The target is the plasmid stabilization system protein ParE from Rhodospirillales.

Target sequence: MPPRYRLTDAAAADVERVLRHTAATFGPAQRDRYAALLERAAEALADNPRRPGALARPDLPGGLFSFRLDRVAGRRGAAAHVLYYRVLKTDEATVLIVRVLHEHMEPGLHVSGLMAEDAD

Starting nanobody, numbered sequentially along the chain: QLQLVESGGGLVQAGGSLRLSCTASGFSLSMGWFRQGPGKEREFVASINWRGDRTYYADSVKGRFTISRDNAKNTLYLQMNSLKSEDTAVYYCAADPPRPTPSAEEPYYWGKGTRVTVSS

Backbone model:
């Protein structure tokens, strides 16, 4: 099972929180749809880390890129989250997803702890 | 901590069938099966993404084994048909680890395994 992308612990926690909130607010069917959307985005980035819609973020530490989840939703505004990731040069994965944050959150506040490493 | 619990292993005659199950305590996008035969290294068997539209099989099991998942139940399945004595192994459920360290060469979360013995 060689995944072509990886999530940091922080990103996995983000995903779990988003899906738990979605299930509680909109029900398990919507949670499953959002999970499928997250996977589609992660796989799309793994297939082409610099695909249209991927933005280099030199304003953030760690050489990050961002990619809006609604880019794979088929409808603008259908999703409110942004994937933040690094491009890897390893055999097992091409991208490392470091955070999945709501579009209204300040990413600089949420990615700086990752440079302090696996503190969380 | 993500926990994985396999079931469905047992003794079966060559040519027979068995269905393995793995229940996960939490969310995981990609999941898969590995196995370890007597005196051998653990080897990849099959994997499936969350949406179920990307499946992968080792050449030794293609056409005989089918991986599937039921996301509502957090359960992964392996249907094993036309079993051979060389399929005798402990079968492990695996989930895609979210951490980049230690090395991301293999899944980070493993079940305890379920034994399959194929008699000739």
């Amino acid at each position: 099972m060689p995944p072509r992308y990886r999530l940091t612990d922080a990103a996995a926690a983000d995903v779990e929180r988003v899906l738990r909130h979605t299930a509680a607010t909109f029900g398990p069917a919507q949670r499953d749809r959002y999970a499928a959307l997250l996977e589609r985005a992660a796989e799309a980035l793994a297939d082409n880390p610099r695909r249209p819609g991927a933005l280099a973020r030199p304003d953030l530490p760690g050489g990050l890129f961002s990619f809006r989840l609604d880019r794979v939703a088929g409808r603008r505004g259908a999703a409110a989250h942004v994937l933040y990731y690094r491009v890897l040069k390893t055999d097992e994965a091409t991208v490392l997803i470091v955070r999945v944050l709501h579009e209204h959150m300040e990413p600089g506040l949420h990615v700086s702890g990752l440079m302090a490493e696996d503190a969380d | 901590q993500l926990q994985l619990v396999e079931s469905g292993g047992g003794l079966v005659q060559a040519g027979g069938s068995l269905r393995l199950s793995c229940t996960a305590s939490g969310f995981s996008l990609s999941m898969g099966w590995f196995r370890q035969g007597p005196g051998k290294e653990r080897e990849f068997v099959a994997s499936i993404n969350w949406r179920g539209d990307r499946t992968y099989y080792a050449d030794s099991v293609k056409g005989r084994f089918t991986i599937s998942r039921d996301n509502a139940k957090n359960t992964l399945y392996l249907q094993m048909n036309s079993l051979k004595s060389e399929d005798t192994a402990v079968y492990y459920c695996a989930a895609d680890p979210p951490r980049p360290t230690p090395s991301a060469e293999e899944p980070y979360y493993w079940g305890k395994g379920t034994r399959v013995t194929v008699s000739s």

All structures and effects on binding described here are computed predictions, not measurements.

## Variant 1: L29F and W50F

What do L29F in the binder's CDR1 loop and W50F in its CDR2 do together? The pair is computed to be favorable and is carried forward. L29 lay against target Y5 and E39, whereas F29 meets L7, L38 and E39, so the larger ring may fill this partly hydrophobic site better. F50 keeps the tryptophan's contacts with target D32, A35 and A36 and its backbone hydrogen bond to E39. Neither substitution can be credited alone.

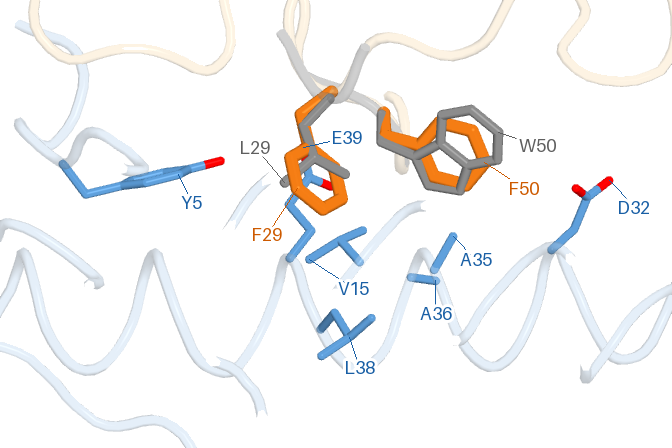
W50F and L29F, with old side chains gray, new ones orange and target residues, including Y5, A35, L38 and E39, blue. Throughout, dashed lines are the polar contacts of just the one model drawn; some don't hold up in repeat predictions, and the text doesn't count them.

## Variant 2: N49D

How does N49D in CDR2 compare with the best design so far? It is computed to be strongly unfavorable. N49 rests against target E39 and hydrogen bonds to E43, but with aspartate the binder cannot be placed reliably. Replacing a hydrogen bond donor with a negative charge beside two glutamates probably causes repulsion.

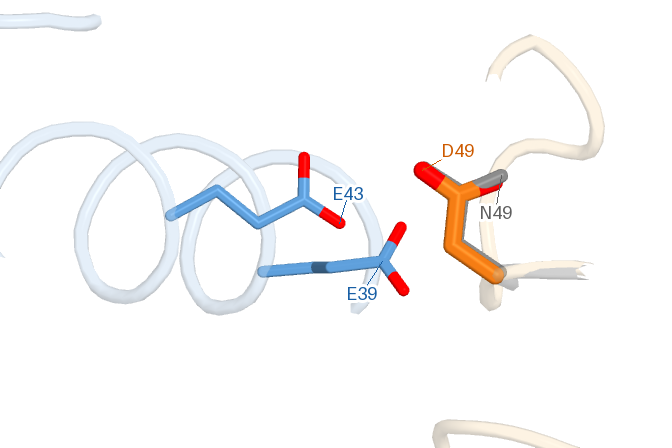
N49D, overlaid on the earlier complex, beside target E39 and E43.

## Variant 3: F27Y and R99Q

What follows from F27Y in CDR1 with R99Q in CDR3? The computed effect is highly unfavorable, with no dependable binding arrangement. F27 sat against target L19 and A35, a nonpolar patch that may not accommodate a hydroxyl. R99 bonded to target L7 through the backbone, which glutamine could also do. That casts suspicion on tyrosine without isolating it.

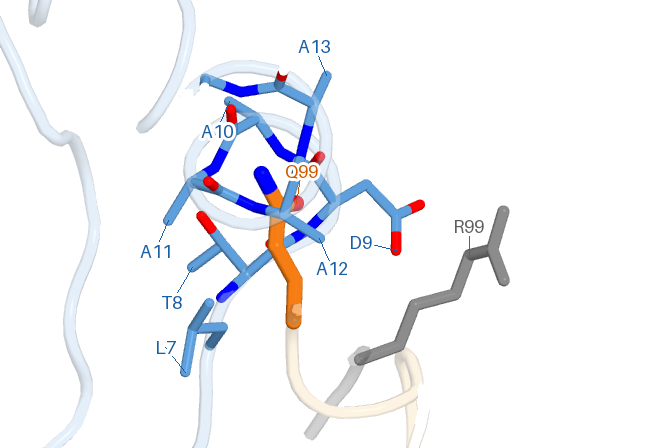
R99Q, overlaid on the earlier complex, with target residues L7 through D14.

## Variant 4: R54P

What happens with R54P in CDR2? It is computed to be very unfavorable, and the binder's placement becomes uncertain. R54 touched target P3 and formed a salt bridge with E43. Proline removes that charge and may also distort the loop.

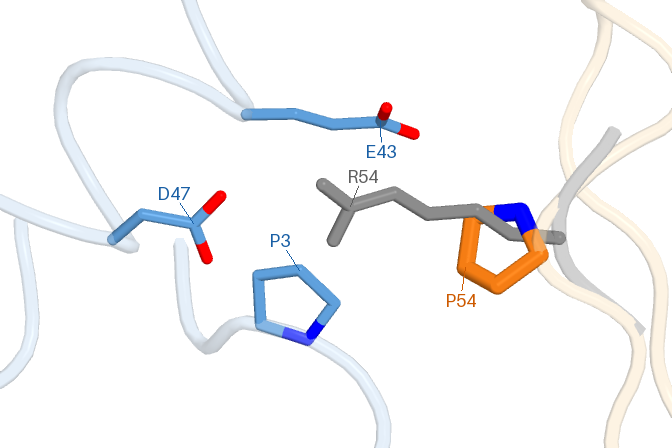
R54P, overlaid on the earlier complex, near target P3, E43 and D47.

## Variant 5: R54L and R99Y

How does the binder fare with R54L and R99Y? This combination is computed to be unfavorable. L54 only grazes target E43 and cannot form the salt bridge. Y99 skims target P2, P3 and R4, where R99 had a backbone hydrogen bond to L7. Both replacements at position 54 fit a preference for positive charge, though either substitution could contribute here.

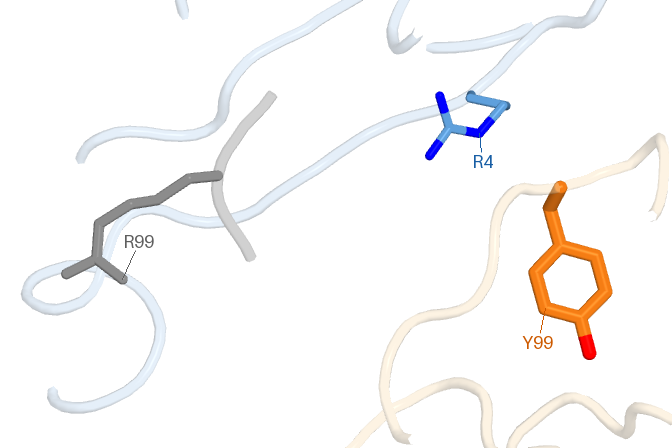
R99Y near target R4, with the earlier binder overlaid on the new complex.

## Variant 6: F29H and P97E

What is the effect of F29H together with P97E in CDR3? The computed result is strongly unfavorable, and no convincing complex emerges. F29 lay against target L7, L38 and E39, and the more polar histidine is probably a poor partner for the leucines. P97 only brushed target R6, but a new charge there could also matter.

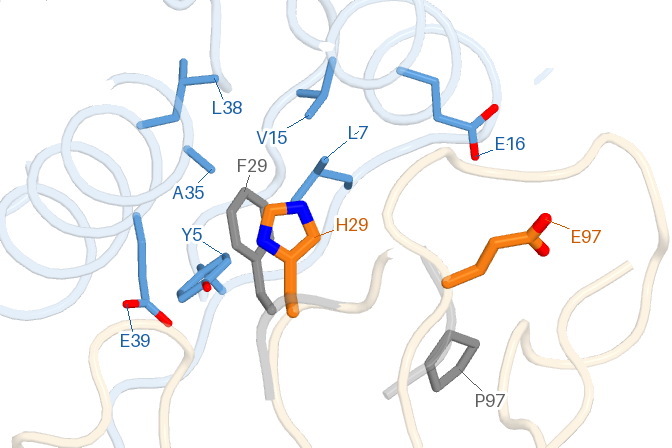
F29H and P97E, overlaid on the earlier complex, with target Y5, L7, V15, L38 and E39.

## Variant 7: P97L

What does P97L do alone? It is computed to be favorable and joins the best design so far. Proline's light contact with target R6 disappears, and leucine finds no lasting partner, while neighboring binder P98 now rests on R6. The benefit may be indirect, with the removal of a rigid proline letting CDR3 settle differently.

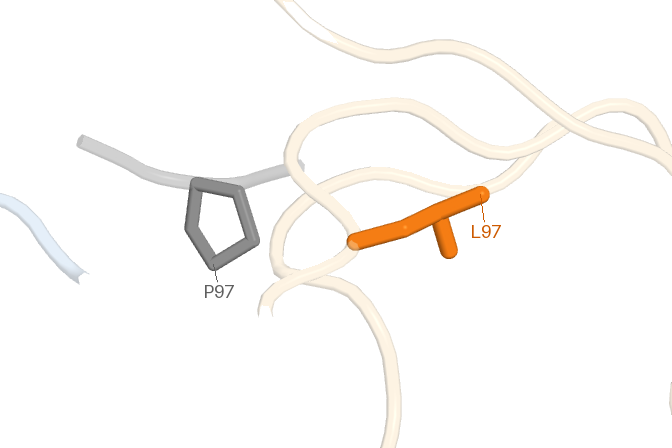
P97L, with the earlier binder overlaid on the new complex and no target residue close enough to draw.

## Variant 8: R51W and E105L

How do R51W in CDR2 and E105L in CDR3 affect the design? They are computed to be highly unfavorable, leaving no trustworthy arrangement. R51 lay along target A36 and R40 and formed salt bridges with E39 and E43, whereas E105 had no consistent contact. Exchanging those bridges for a bulky neutral ring is the likelier cause.

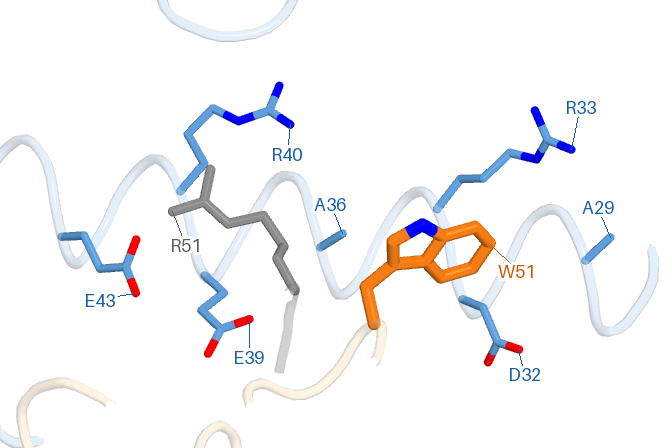
R51W among target residues including A36, E39, R40 and E43.

## Variant 9: N49K

What about a positive charge at position 49, through N49K? The substitution is computed to be strongly unfavorable. K49 forms a salt bridge with target E43 in place of asparagine's hydrogen bond, but the binder moves, and its R54 loses packing against E43 and a salt bridge to target D47. The longer side chain seems to disrupt more than it adds.

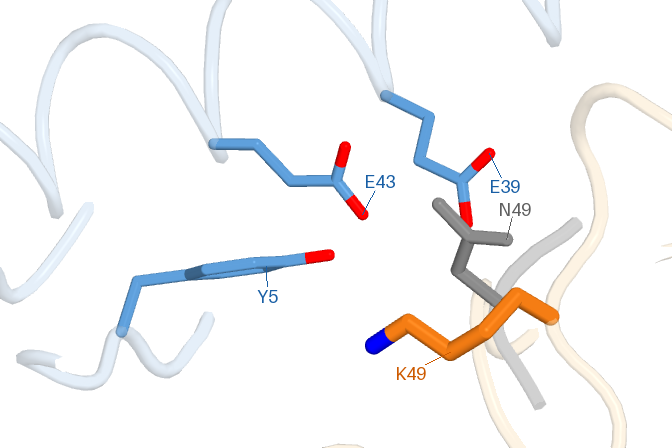
N49K with target Y5, E39 and E43.

## Variant 10: S30F

What comes of S30F in CDR1? Its computed effect is very unfavorable. Neither side chain holds a stable contact with the target, yet the binder shifts, with F50 leaving target D32 and R51 leaving target R40. The bulky ring may disturb the binder's own loops, although the contacts do not show how.

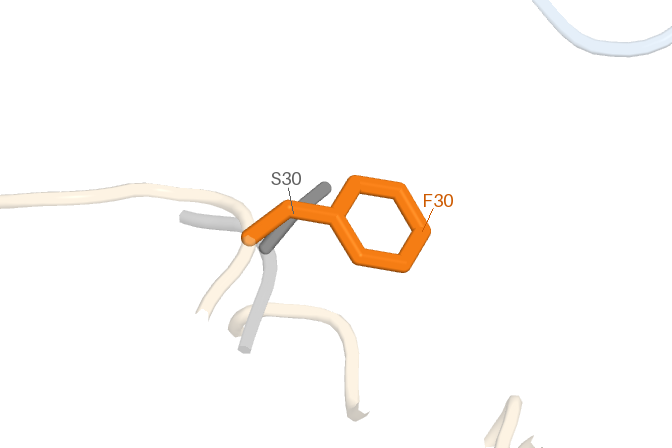
S30F, with no target residue close enough to draw.

## Variant 11: R51K

How does R51K, which keeps the charge, compare? It is computed to be strongly unfavorable. The binder repositions, and lysine merely brushes target A36 and E39, without arginine's salt bridges to E39 and E43. Binder N49 also loses its hydrogen bond to E43. Arginine's broad guanidinium group appears better suited to engaging both glutamates.

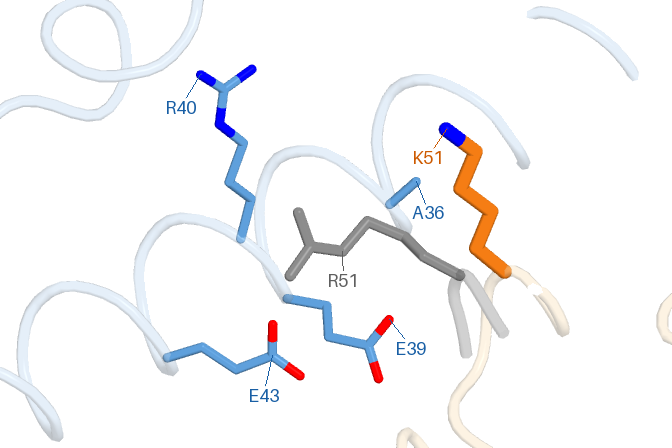
R51K beside target A36, E39, R40 and E43.

## Variant 12: R99G and T101V

What do R99G and T101V do in CDR3? Together they are computed to be favorable, and both are kept. Neither old residue had a persistent contact in the best design so far. Now G99 lightly touches target P3 and R4, and V101 grazes R4. The binder shifts, and its D96 and E106 gain backbone hydrogen bonds to target R6. Added flexibility and less positive charge near these arginines may help, but the substitutions' separate roles are unknown.

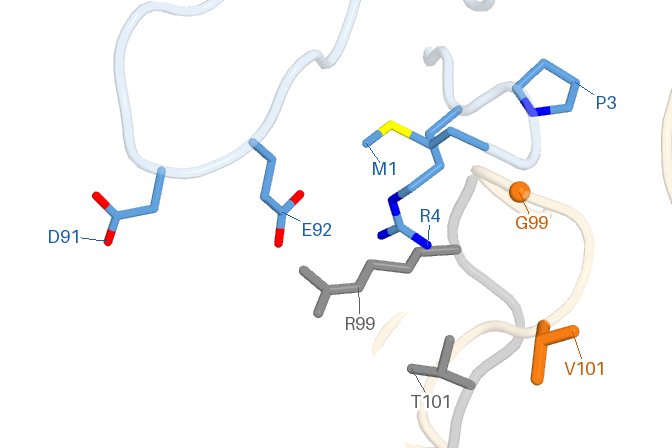
R99G and T101V near target M1, P3, R4, D91 and E92.

## Variant 13: F27Y and N49K

What happens when F27Y is paired with N49K? The pair is computed to be highly unfavorable, with no well-defined complex. F27 had covered target V15, L19 and A35, while N49 hydrogen bonded to E43. Since N49K alone was very costly earlier, this says little more about tyrosine.

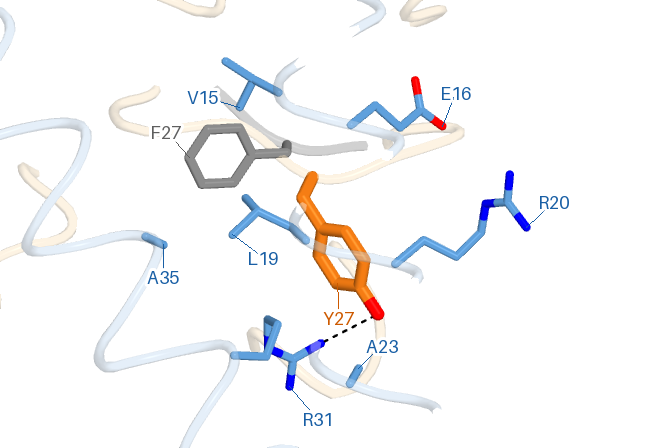
F27Y among target residues including V15, E16, L19 and A35.

## Variant 14: Y56I and G99S

How do Y56I, at the far edge of CDR2, and G99S fare? The computed outcome is unfavorable. I56 rests on target P2 where tyrosine skimmed P3, and S99 retains only the faint contact with R4. Binder D96, E106 and Y108 all lose interactions with target R6. Serine may restrict a loop shape that glycine allows, though Y56I could share responsibility.

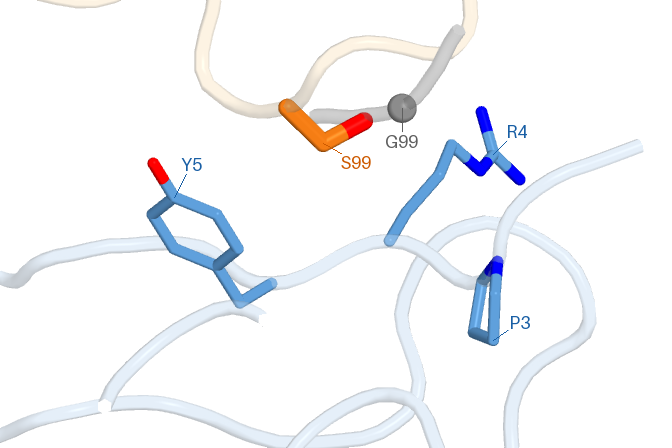
G99S beside target P3, R4 and Y5.

## Variant 15: R51H and P98L

What results from R51H with P98L in CDR3? The variant is computed to be strongly unfavorable. H51 hydrogen bonds to target E39 and R40 but, being shorter and mostly neutral, makes neither of arginine's salt bridges. L98 meets target L7, giving up proline's contact with R6 and backbone hydrogen bond to Y5. The lost bridges are a plausible cause, given R51K.

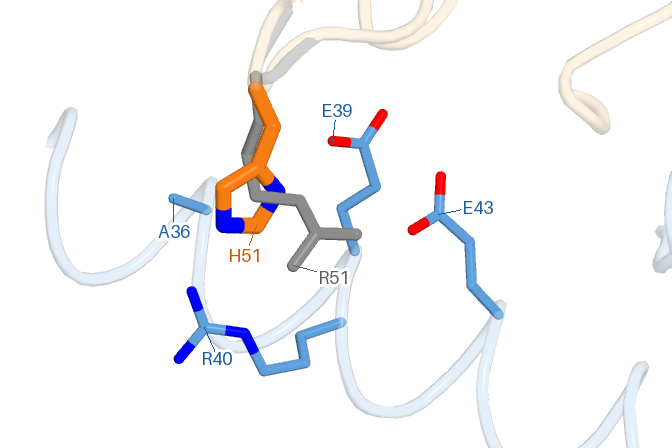
R51H with target A36, E39, R40 and E43.

## Variant 16: D96N and P98L

What if P98L comes with D96N instead? The computed effect is roughly neutral, and neither is kept. N96 loses aspartate's salt bridge and backbone hydrogen bond to target R6. As the binder shifts, L98 trades target Y5 and R6 for nonpolar L7, A12 and V15, which may compensate. Tolerance of leucine here points toward R51H as the previous variant's main problem.

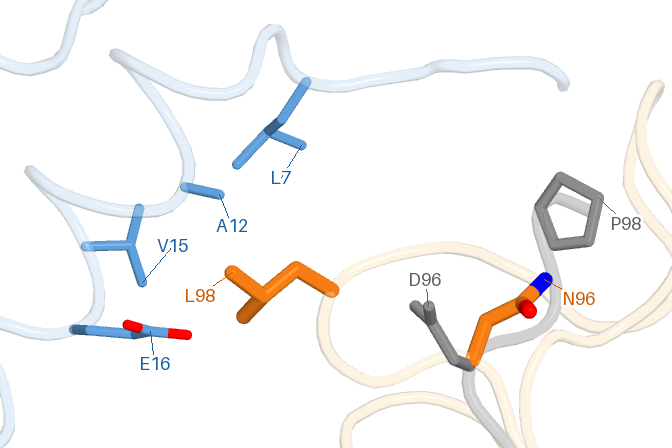
P98L and D96N with target L7, A12, V15 and E16, the earlier binder overlaid on the new complex.

## Variant 17: N49G

What does removing a side chain through N49G do? It is computed to be very unfavorable. Glycine scarcely reaches target E39 and loses the hydrogen bond to E43. With aspartate and lysine also faring poorly, this position appears to need a compact, neutral hydrogen bond donor.

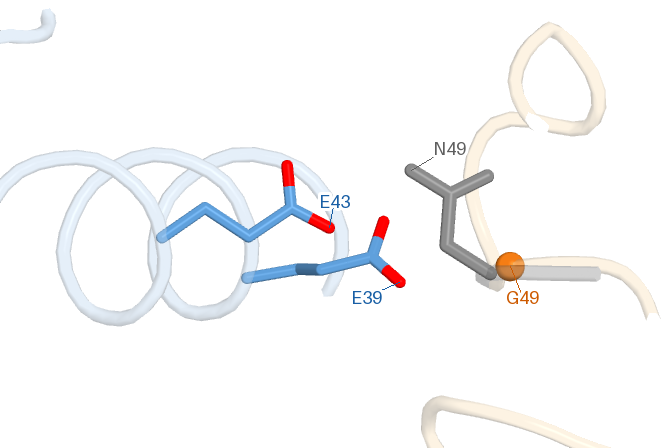
N49G beside target E39 and E43.

## Variant 18: F50Y and R51S

How does the design respond to F50Y and R51S? The computed response is strongly unfavorable. Y50 hydrogen bonds to target D32 but no longer rests on A36. S51 hydrogen bonds to target E39 yet loses both salt bridges, and binder N49 loses its bond to E43. This fits the other arginine replacements at position 51, leaving tyrosine's own effect unresolved.

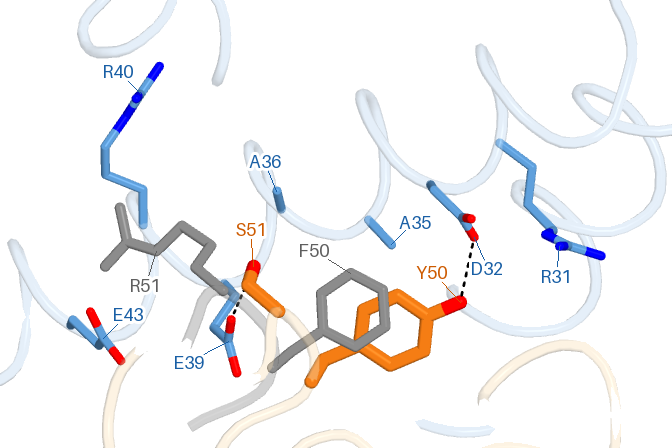
F50Y and R51S along target residues including D32, A35, A36, E39 and E43.

## Variant 19: S30V and E106T

What do S30V in CDR1 and E106T in CDR3 bring? They are computed to be favorable and are retained. V30 brushes target Y5 where serine brushed E39. T106 gives up glutamate's salt bridge to target R4 and backbone hydrogen bond to R6, but also removes a negative charge near target E92. Binder V101 gains a backbone hydrogen bond to R4, while D96 loses its own to R6. Reduced repulsion may help, but these mixed changes do not clearly explain the gain.

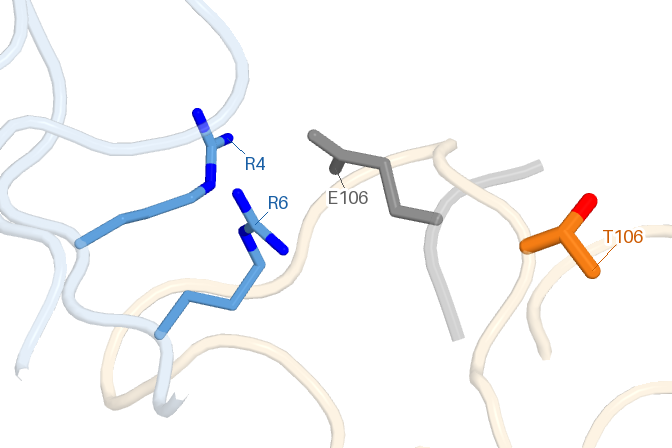
E106T near target R4 and R6.

## What the predictions favor

The best design overall carries L29F, S30V, W50F, P97L, R99G, T101V and E106T. It is computed to be far more favorable than the start, with a confidently predicted interface.

Final sequence: QLQLVESGGGLVQAGGSLRLSCTASGFSFVMGWFRQGPGKEREFVASINFRGDRTYYADSVKGRFTISRDNAKNTLYLQMNSLKSEDTAVYYCAADLPGPVPSAETPYYWGKGTRVTVSS

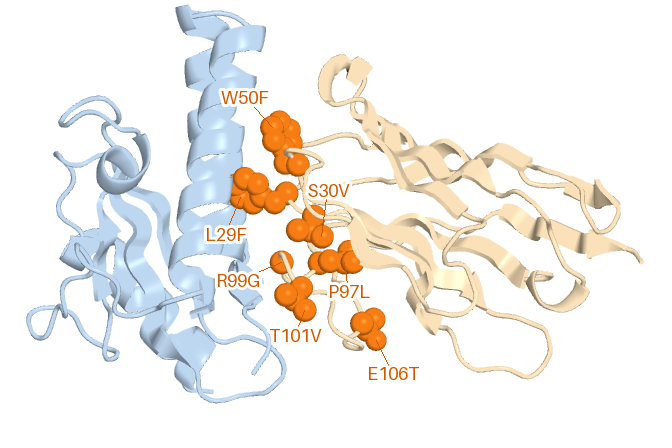
The final complex, with the target pale blue, the binder pale orange and side chains that differ from the start as orange spheres.

The predictions favor nonpolar rings at three binder positions: F27 against target V15, L19 and A35; F29 among Y5, L7, V15, L38 and E39; and F50 along D32, A35 and A36. Variants with more polar rings there fared poorly, though each carried a second substitution.

The clearest preferences lie opposite the target's helical glutamates, E39 and E43. Here the binder does best with a neutral amide at 49, an arginine at 51 bridging both acids, and another arginine at 54 paired with E43. CDR3 is more adaptable, ending up with G99, V101 and P102 making backbone hydrogen bonds to the target strand at R4 and Y5.

The predictions argue against charging or removing the side chain at binder position 49, replacing R51 even with lysine, putting proline at 54, or placing a bulky ring at 30.